Engineer: The target is 50S ribosomal protein L29 from Desulforamulus: MSLTSEELREAMFRTRLEVFELMYQLRITTDPLERKSIKIRIKTLQRLHYWQIRQLQHLEEQECPLNK

The starting antibody Fv is: VH: QVQLKESGPGLVAPSQSLSITCTVSGFPLKYYFLHWVRQPPGKGLEWLGVIISPERTYYNSALMSRVSISKDNSKSQVFLKMKSLQTDDTAMYYCARDDLMTYNFRFTFEYWGQGTSVTVSS VL: QAVVTQESALTTSPGETVTLTCRSSTGAITTDDYANWVQEKPDHLFTGLIGGTSDRLPGVPARFSGSLIGDKAALTITGAQTEDEAIYFCALSSYPNAVFGGGTKLTVL

Co-folded model of the target and the binder:
């Protein structure tokens, strides 16, 4: 089952929001193991975000056909 | 189409508070970060802060004791409040939206309102 | 607190390539820093051009590109148009804050 454009925008916002919060936590976190865990999560969300951008671009092309 | 429009008081007396409303249309406010930026006459831009969710804001550290940003997603409005205004707070005040389509998680300042003029004078 | 420095003014001609630069007082701008470019046209008409140092925002003409050149961020206009006459601001995002430069007035003669 594929996402609608609105569902995808909501997911992208949540991803972006989580990364912003993790970046803030990383700035104030000193424990090396916790810092490593935060960095791994950020990279995972970064890969998800790249995928979400490509999916949204695809959906928007379908919503605006060349004939119009 | 994406539109942002600021509405504020125009003239404010020194030591009083400022309230400006940014009303947006053409996009669902709840999915976007919104900034406030000001430009004093003949000067450059000064970032005031950003709201990323109803519970999370970040402010210019030089001003954070005087600045509060909030939003009402159901009304498509973002609010700027500043207290203890002085004459050097005279500026054009702008709201600006970030883009979801960037490959980074930093600010983009994609779309701006036309701004609202605020003059602090007796 | 960082100070962001830009050329105060530059002049170019239609069809020429021009590069605007942006420097931070705190050191080299790297991939850990994110530079944004914003265009101001007359009557306070602001539009974002570049985010994340090199990502052209939707609807921005292809002649605009962002990059790092040495220790500075750069905005390059390849084949300048007369409508590109504007003031260009660099913004550096030093999380969670943003700092704007003083702006570069570009004249296209």
């Amino acid at each position: 089952m594929s996402l609608t454009s609105e569902e995808l925008r909501e997911a992208m916002f949540r991803t972006r929001l989580e990364v912003f919060e993790l970046m803030y936590q990383l700035r104030i976190t000193t424990d090396p193991l916790e810092r490593k865990s935060i960095k791994i999560r950020i990279k995972t969300l970064q890969r998800l975000h790249y995928w979400q951008i490509r999916q949204l671009q695809h959906l928007e092309e379908q919503e605006c056909p060349l004939n119009k | 189409q994406v539109q942002l429009k600021e509405s504020g008081p125009g003239l404010v007396a020194p030591s009083q508070s400022l309230s400006i409303t940014c009303t947006v249309s053409g996009f669902p406010l709840k999915y976007y970060f919104l900034h406030w930026v000001r430009q004093p006459p003949g000067k450059g831009l000064e970032w005031l802060g950003v709201i990323i969710s109803p519970e999370r804001t970040y402010y210019n550290s030089a001003l954070m004791s005087r600045v509060s940003i909030s939003k009402d997603n159901s009304k498509s409005q973002v609010f700027l409040k500043m207290k203890s205004l002085q004459t050097d707070d005279t500026a054009m005040y702008y709201c600006a939206r970030d883009d979801l389509m960037t490959y980074n998680f930093r600010f983009t300042f994609e779309y701006w309102g036309q701004g609202t003029s605020v003059t602090v004078s007796s | 607190q960082a100070v962001v420095t830009q050329e105060s003014a530059l002049t170019t001609s239609p069809g020429e390539t021009v590069t605007l630069t942006c420097r931070s007082s705190t050191g080299a701008i790297t991939t850990d820093d994110y530079a944004n470019w914003v265009q101001e046209k007359p009557d306070h008409l602001f539009t974002g051009l570049i985010g994340g140092t090199s990502d052209r925002l939707p609807g921005v003409p292809a002649r605009f590109s962002g990059s790092l050149i040495g220790d500075k961020a750069a905005l390059t206009i390849t084949g300048a148009q007369t409508e590109d006459e504007a003031i260009y601001f660099c913004a550096l995002s030093s999380y969670p804050n943003a700092v704007f430069g003083g702006g570069t007035k570009l004249t296209v003669l």

Analyst: The structures and outcomes here are all computed, not measured, so real binding may differ.

Engineer: Numbering runs sequentially along each chain, with H: for heavy, L: for light and no prefix for the target. The first trial is H:Phe107→Gln in CDR-H3, where the phenylalanine rests against Phe20. Does it retain, exceed or fall short of the starting design's predicted binding?

Analyst: It retains it in the prediction. The glutamine makes no lasting contact, but other binder residues still cover Phe20, which may make this ring dispensable. The starting design remains the reference, our best so far.

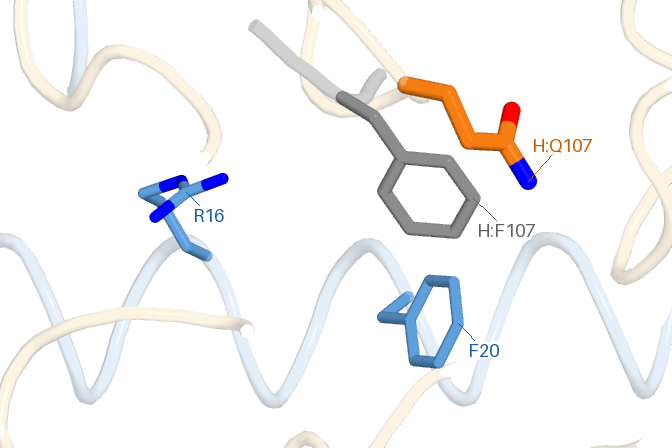
H:Phe107→Gln near Arg16 and Phe20, with the old side chain gray, the new one orange and target residues blue. The close-ups each come from a single predicted structure, whose polar contacts are dashed; the text counts only contacts that most of the models share.

Engineer: H:Arg56 in CDR-H2 lies against Glu21 and forms a salt bridge with it. What is the impact of H:Arg56→Asn?

Analyst: Negligible, by the prediction, so the reference stays. The shorter, neutral asparagine gives up the bridge and only grazes Leu17. That charge pair seems to add little, as is common when water competes for the charges.

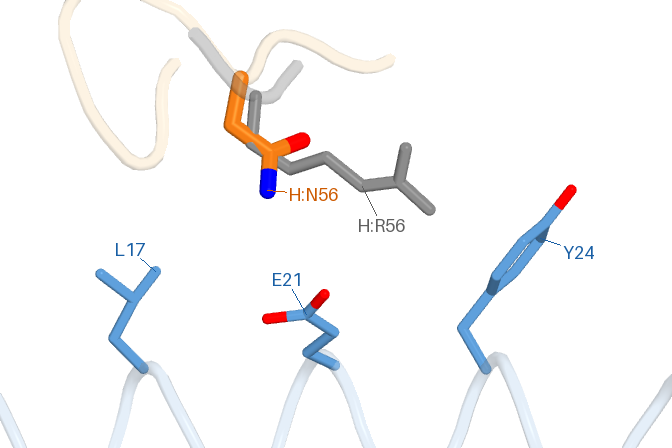
H:Arg56→Asn with the target's Leu17, Glu21 and Tyr24.

Engineer: H:Phe33 in CDR-H1 sits against Phe13, Arg16 and Phe20. Does H:Phe33→Arg gain or lose affinity?

Analyst: It loses a great deal of predicted affinity and is dropped. The complex can no longer be modelled with confidence, so there are no new contacts to trust. Plausibly, a positive charge fits badly between aromatic rings and beside Arg16.

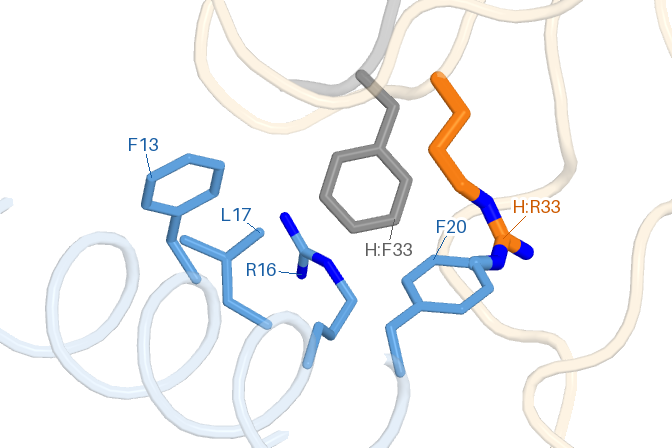
H:Phe33→Arg with the target's Phe13, Arg16, Leu17 and Phe20.

Engineer: Now H:Asp98→Arg/L:Tyr95→Arg. The CDR-H3 aspartate pairs with Arg16. The CDR-L3 tyrosine contacts Phe20, Met23 and Tyr24, and has hydrogen bonds to Phe20's backbone and, through its own backbone, to Arg27. A better binder or a worse one?

Analyst: Neither; it is predicted to stay comparable and is not kept. H:Arg98 finds no steady partner, while L:Arg95 keeps Met23 and the bond to Arg27. New contacts may compensate: H:Tyr31 and H:Leu100 engage Arg16, and H:Tyr58 bonds to Glu21.

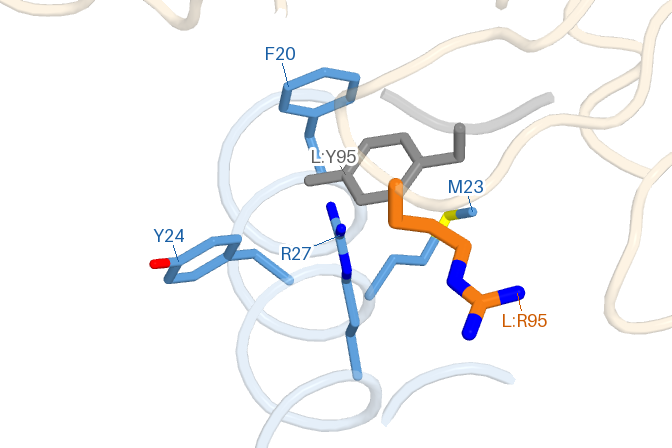
L:Tyr95→Arg with the target's Phe20, Met23, Tyr24 and Arg27.

Engineer: Next is H:Tyr58→Thr/L:Tyr95→Phe, changing that same light-chain tyrosine and one in CDR-H2 that just brushes Glu21. How does it compare with the reference?

Analyst: It exceeds the reference in predicted binding and replaces it, carrying both edits forward. H:Thr58 hydrogen-bonds to Tyr24. L:Phe95 loses the tyrosine's hydrogen bonds but nestles against Phe20, Met23, Tyr24 and Arg27, and L:Pro96 now meets Arg27 too. A plain ring may suit this largely hydrophobic patch, though this trial cannot separate the edits.

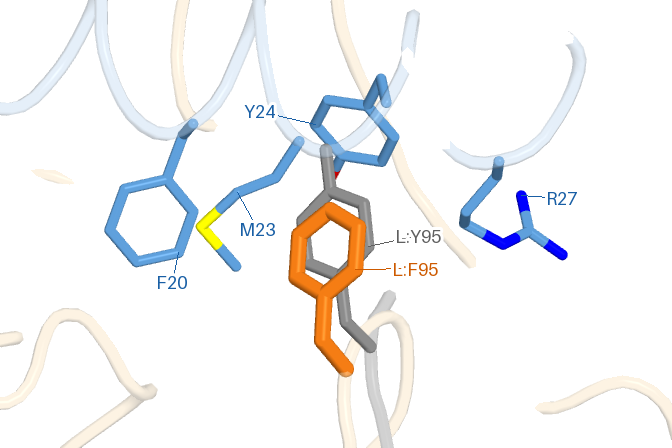
L:Tyr95→Phe with the target's Phe20, Met23, Tyr24 and Arg27.

Engineer: H:Met101 in CDR-H3 lies along Ile53, Leu56 and Gln57. What does H:Met101→Asp do to binding?

Analyst: The predicted effect is negative, and the methionine stays. Aspartate holds no stable contact, and H:Ser53 comes away from Leu17. A short, charged side chain is probably a poor partner for the greasy Ile53 and Leu56.

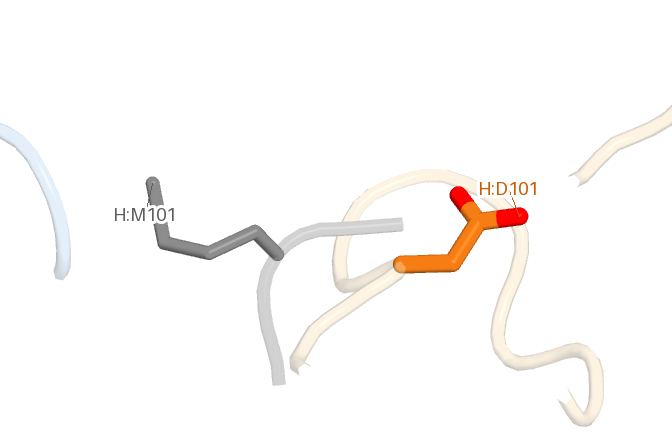
H:Met101→Asp, with the old binder superimposed on the new pose.

Engineer: Does L:Phe95→Met gain or lose affinity, given the ring's contacts with Phe20, Met23, Tyr24 and Arg27?

Analyst: It loses predicted affinity and is set aside. Methionine reaches only Phe20 and Met23, and the bond from H:Thr58 to Tyr24 disappears. Hydrophobicity alone seems insufficient without the ring's broad, flat face.

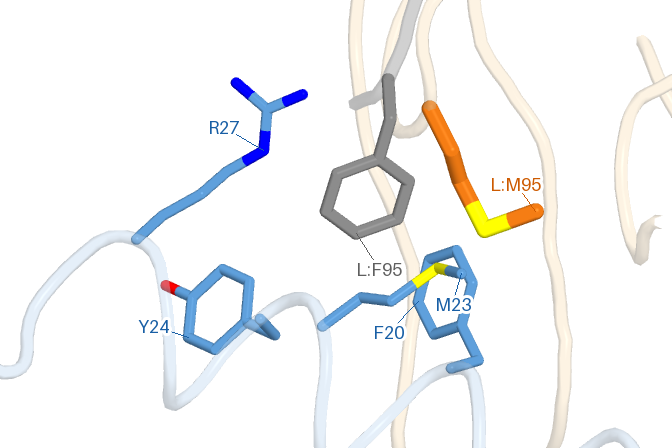
L:Phe95→Met with the target's Phe20, Met23, Tyr24 and Arg27.

Engineer: And L:Phe95→Gly, which takes the side chain off that patch altogether: better or worse?

Analyst: A worse binder in the model, so the reference holds. Glycine hardly reaches Met23, and L:Pro96 loses Arg27. The likely cost is the packing that the ring supplies.

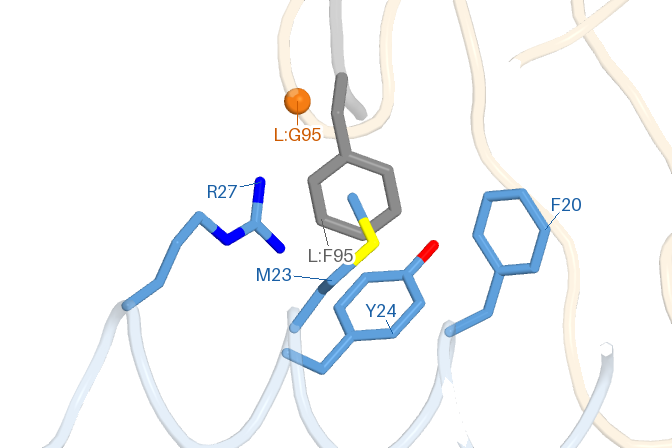
L:Phe95→Gly with the target's Phe20, Met23, Tyr24 and Arg27.

Engineer: Take H:Tyr31→Trp/H:Phe33→Gly/L:Phe95→Leu. In the reference, H:Tyr31 of CDR-H1 bonds to Glu10 and touches Phe13, H:Phe33 contacts Phe13, Arg16, Leu17 and Phe20, and L:Phe95 covers its usual patch. Is binding retained?

Analyst: Predicted binding falls short, and none of the edits is kept. The tryptophan spreads over Glu6, Arg9, Glu10 and Phe13, but the glycine has no steady contact and the leucine keeps only Met23. Losing both phenylalanines probably outweighs any gain, though the individual effects are unresolved.

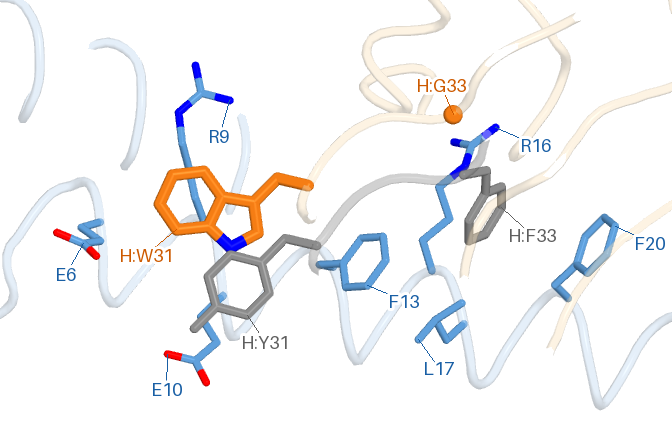
H:Tyr31→Trp/H:Phe33→Gly with the target's Glu6, Arg9, Glu10, Phe13, Arg16, Leu17 and Phe20.

Engineer: H:Tyr103 in CDR-H3 leans on Tyr50. How would you describe the impact of H:Tyr103→Lys?

Analyst: Positive, according to the prediction, and this becomes the reference. Lysine leans on Tyr50 as well, which its long carbon chain allows. The contacts are otherwise unchanged and don't explain the gain.

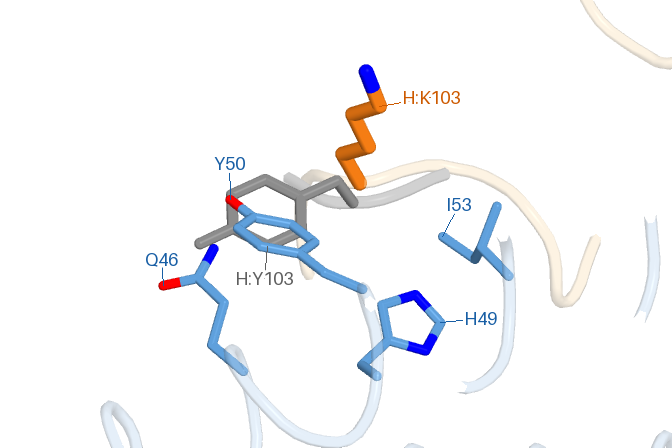
H:Tyr103→Lys with the target's Gln46, His49, Tyr50 and Ile53.

Engineer: H:Tyr32→Phe/H:Phe33→Tyr moves a hydroxyl along CDR-H1. H:Tyr32 skims Arg9 and Phe13, while H:Phe33 contacts Phe13, Arg16, Leu17 and Phe20. Is affinity gained or lost?

Analyst: Predicted affinity drops sharply, and the pair is discarded. H:Phe32 only skims Phe13. H:Tyr33 bonds to Leu17's backbone, but H:Ile52 loses Leu17, H:Leu100 loses Phe13 and H:Phe105 loses Phe20. The new hydroxyl may disturb a snug hydrophobic cluster, although the other edit could contribute.

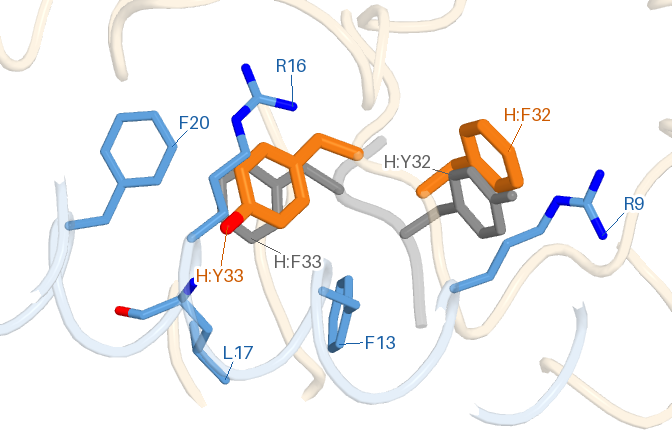
H:Tyr32→Phe/H:Phe33→Tyr with the target's Arg9, Phe13, Arg16, Leu17 and Phe20.

Engineer: In CDR-H3, H:Asp98 has its salt bridge to Arg16, and H:Leu100 sits against Arg9, Met12 and Phe13. Does H:Asp98→Val/H:Leu100→Glu make a better or worse binder?

Analyst: A far worse one, as modelled, so neither edit stays. The valine makes no steady contact, and the glutamate takes over the bridge to Arg16, abandoning the leucine's partners. Since an earlier variant tolerates losing H:Asp98, the lost hydrophobic packing is the likelier cause, but it isn't isolated.

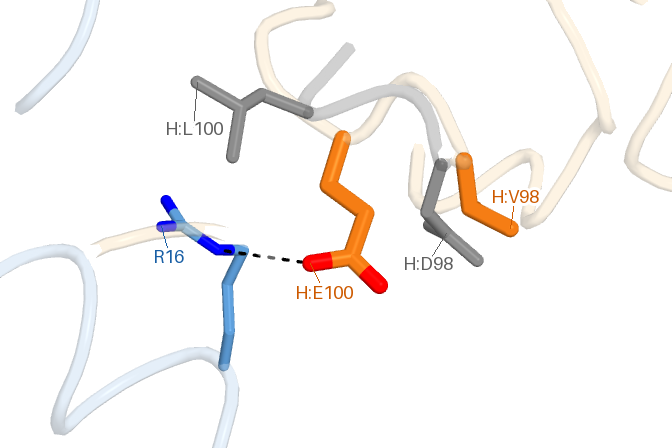
H:Asp98→Val/H:Leu100→Glu near the target's Arg16, with the old binder superimposed on the new pose.

Engineer: Next, H:Phe33→Tyr/H:Phe105→Tyr/L:Pro96→Leu. H:Phe33 sits in its hydrophobic cluster, H:Phe105 of CDR-H3 contacts Arg16, Val19, Phe20, Gln46 and His49, and L:Pro96 of CDR-L3 touches Arg27. Does this match the reference?

Analyst: It falls far short in predicted binding and is rejected. H:Tyr33 bonds to the backbone of Arg16 and Leu17, H:Tyr105 bonds to that of Leu45, and both lose Phe20. L:Leu96 spreads over Phe20, Met23, Tyr24 and Arg27. The new bonds may not repay burying hydroxyls. H:Tyr33 is again a suspect, though not tested alone.

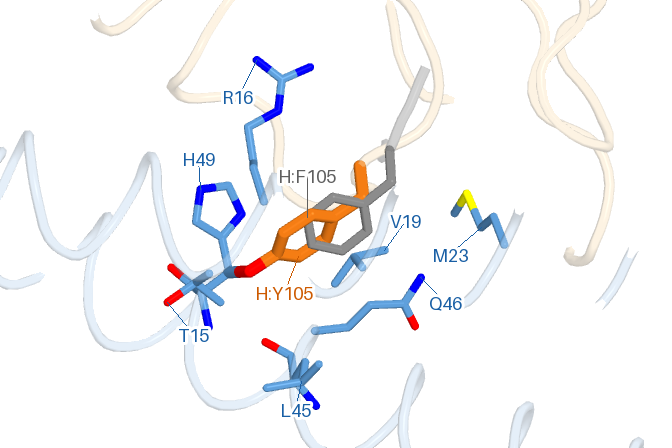
H:Phe105→Tyr with the target's Thr15, Arg16, Val19, Met23, Leu45, Gln46 and His49.

Engineer: H:Thr58 touches Tyr24 and hydrogen-bonds to it. What is the impact of reverting it, H:Thr58→Tyr?

Analyst: Negligible in the model, so threonine stays. Tyrosine still touches Tyr24, without the bond. This suggests that the earlier gain from H:Tyr58→Thr/L:Tyr95→Phe comes mainly from the light-chain edit.

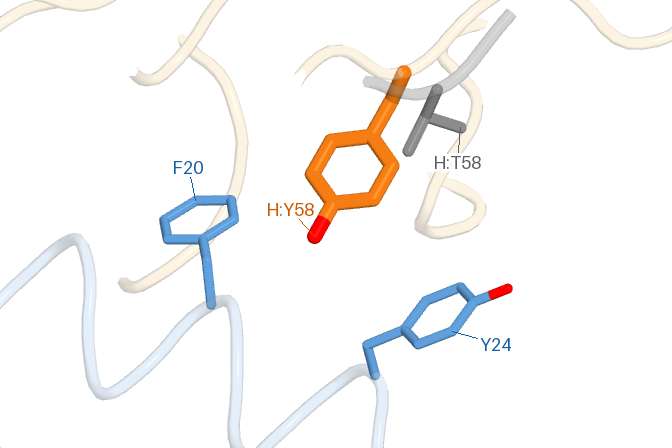
H:Thr58→Tyr with the target's Phe20 and Tyr24.

Engineer: Now H:Arg56→Met/H:Arg106→Ile/L:Phe95→Tyr. H:Arg56 pairs with Glu21 and touches Tyr24, the backbone of H:Arg106 in CDR-H3 bonds to Arg16, and L:Phe95 spans Phe20, Met23, Tyr24 and Arg27. Does it gain or lose affinity?

Analyst: It loses heavily in predicted affinity, leaving the reference unchanged. The methionine lies on Leu17, Phe20 and Glu21, and the isoleucine keeps the backbone bond and adds Met23. L:Tyr95, however, holds only Phe20 and Met23. That fits a preference for phenylalanine there, but the other edits may share the blame.

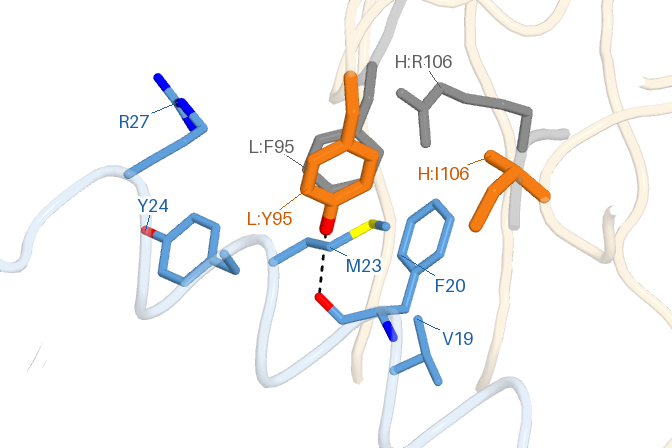
H:Arg106→Ile/L:Phe95→Tyr with the target's Val19, Phe20, Met23, Tyr24 and Arg27.

Engineer: L:Phe95→Ile puts a branched side chain on that same patch. A better or worse binder?

Analyst: Worse, the prediction says, and it is not kept. Isoleucine touches Phe20, Met23 and Tyr24, and its backbone bonds to Arg27, but H:Phe33 loses Leu17 and Phe20. The ring's shape may help seat the heavy chain too.

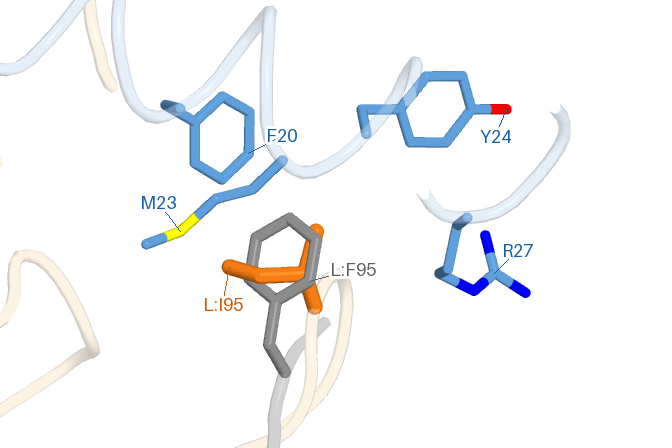
L:Phe95→Ile with the target's Phe20, Met23, Tyr24 and Arg27.

Engineer: Consider H:Pro28→Ala/H:Tyr31→His/H:Thr102→Ser. In CDR-H1, the proline rests on Glu6, and the tyrosine bonds to Glu10 and touches Phe13. In CDR-H3, the threonine's backbone bonds to His49. Does it retain, exceed or fall short of the reference?

Analyst: It exceeds it in predicted binding and becomes the reference. The alanine only brushes Glu6, the serine keeps the bond to His49, and the histidine fits against Glu6, Arg9, Glu10 and Phe13. A compact polar ring may suit this charged stretch, but no single edit can be credited.

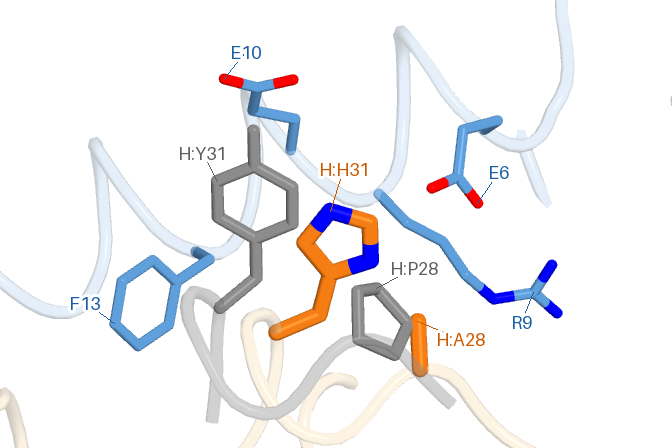
H:Pro28→Ala/H:Tyr31→His with the target's Glu6, Arg9, Glu10 and Phe13.

Engineer: Which design is best overall?

Analyst: That one, carrying H:Pro28→Ala/H:Tyr31→His/H:Tyr58→Thr/H:Thr102→Ser/H:Tyr103→Lys/L:Tyr95→Phe. It is predicted to bind far better than the starting design, with a confidently modelled interface. Its sequence is: VH: QVQLKESGPGLVAPSQSLSITCTVSGFALKHYFLHWVRQPPGKGLEWLGVIISPERTTYNSALMSRVSISKDNSKSQVFLKMKSLQTDDTAMYYCARDDLMSKNFRFTFEYWGQGTSVTVSS VL: QAVVTQESALTTSPGETVTLTCRSSTGAITTDDYANWVQEKPDHLFTGLIGGTSDRLPGVPARFSGSLIGDKAALTITGAQTEDEAIYFCALSSFPNAVFGGGTKLTVL

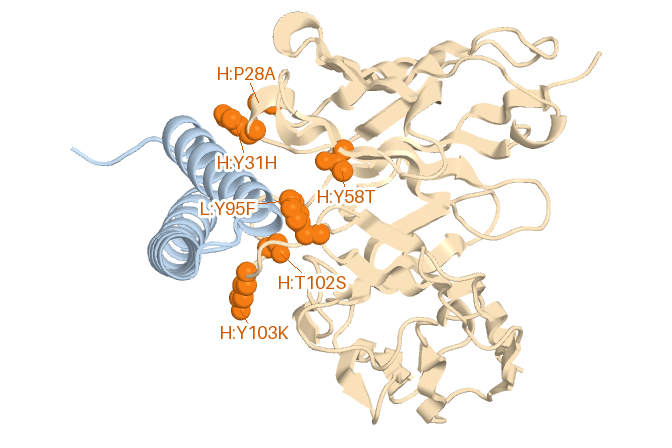
The whole final complex, with the target pale blue, the binder pale orange and side chains that differ from the start as orange spheres.

Engineer: So what does this target want from a binder?

Analyst: The predictions favor hydrophobic cover for its helical surface around Phe13, Leu17, Phe20, Met23 and Tyr24, with phenylalanine at H:33 and L:95. They also favor methionine at H:101, against Ile53 and Leu56. On evidence from combined edits only, keep leucine at H:100 for Met12 and Phe13, and phenylalanine at H:105, reaching from Val19 to His49.

Histidine at H:31 and lysine at H:103 belong to predicted improvements, though the reasons are uncertain. H:56, H:58 and H:107 appear more forgiving, and the salt bridges to Glu21 and Arg16 look less important than the packing.

The predictions argue against arginine at H:33, acidic residues in place of the CDR-H3 hydrophobics, and small or aliphatic replacements at L:95. Be wary, too, of adding hydroxyls to the central phenylalanines, even when they bring new hydrogen bonds.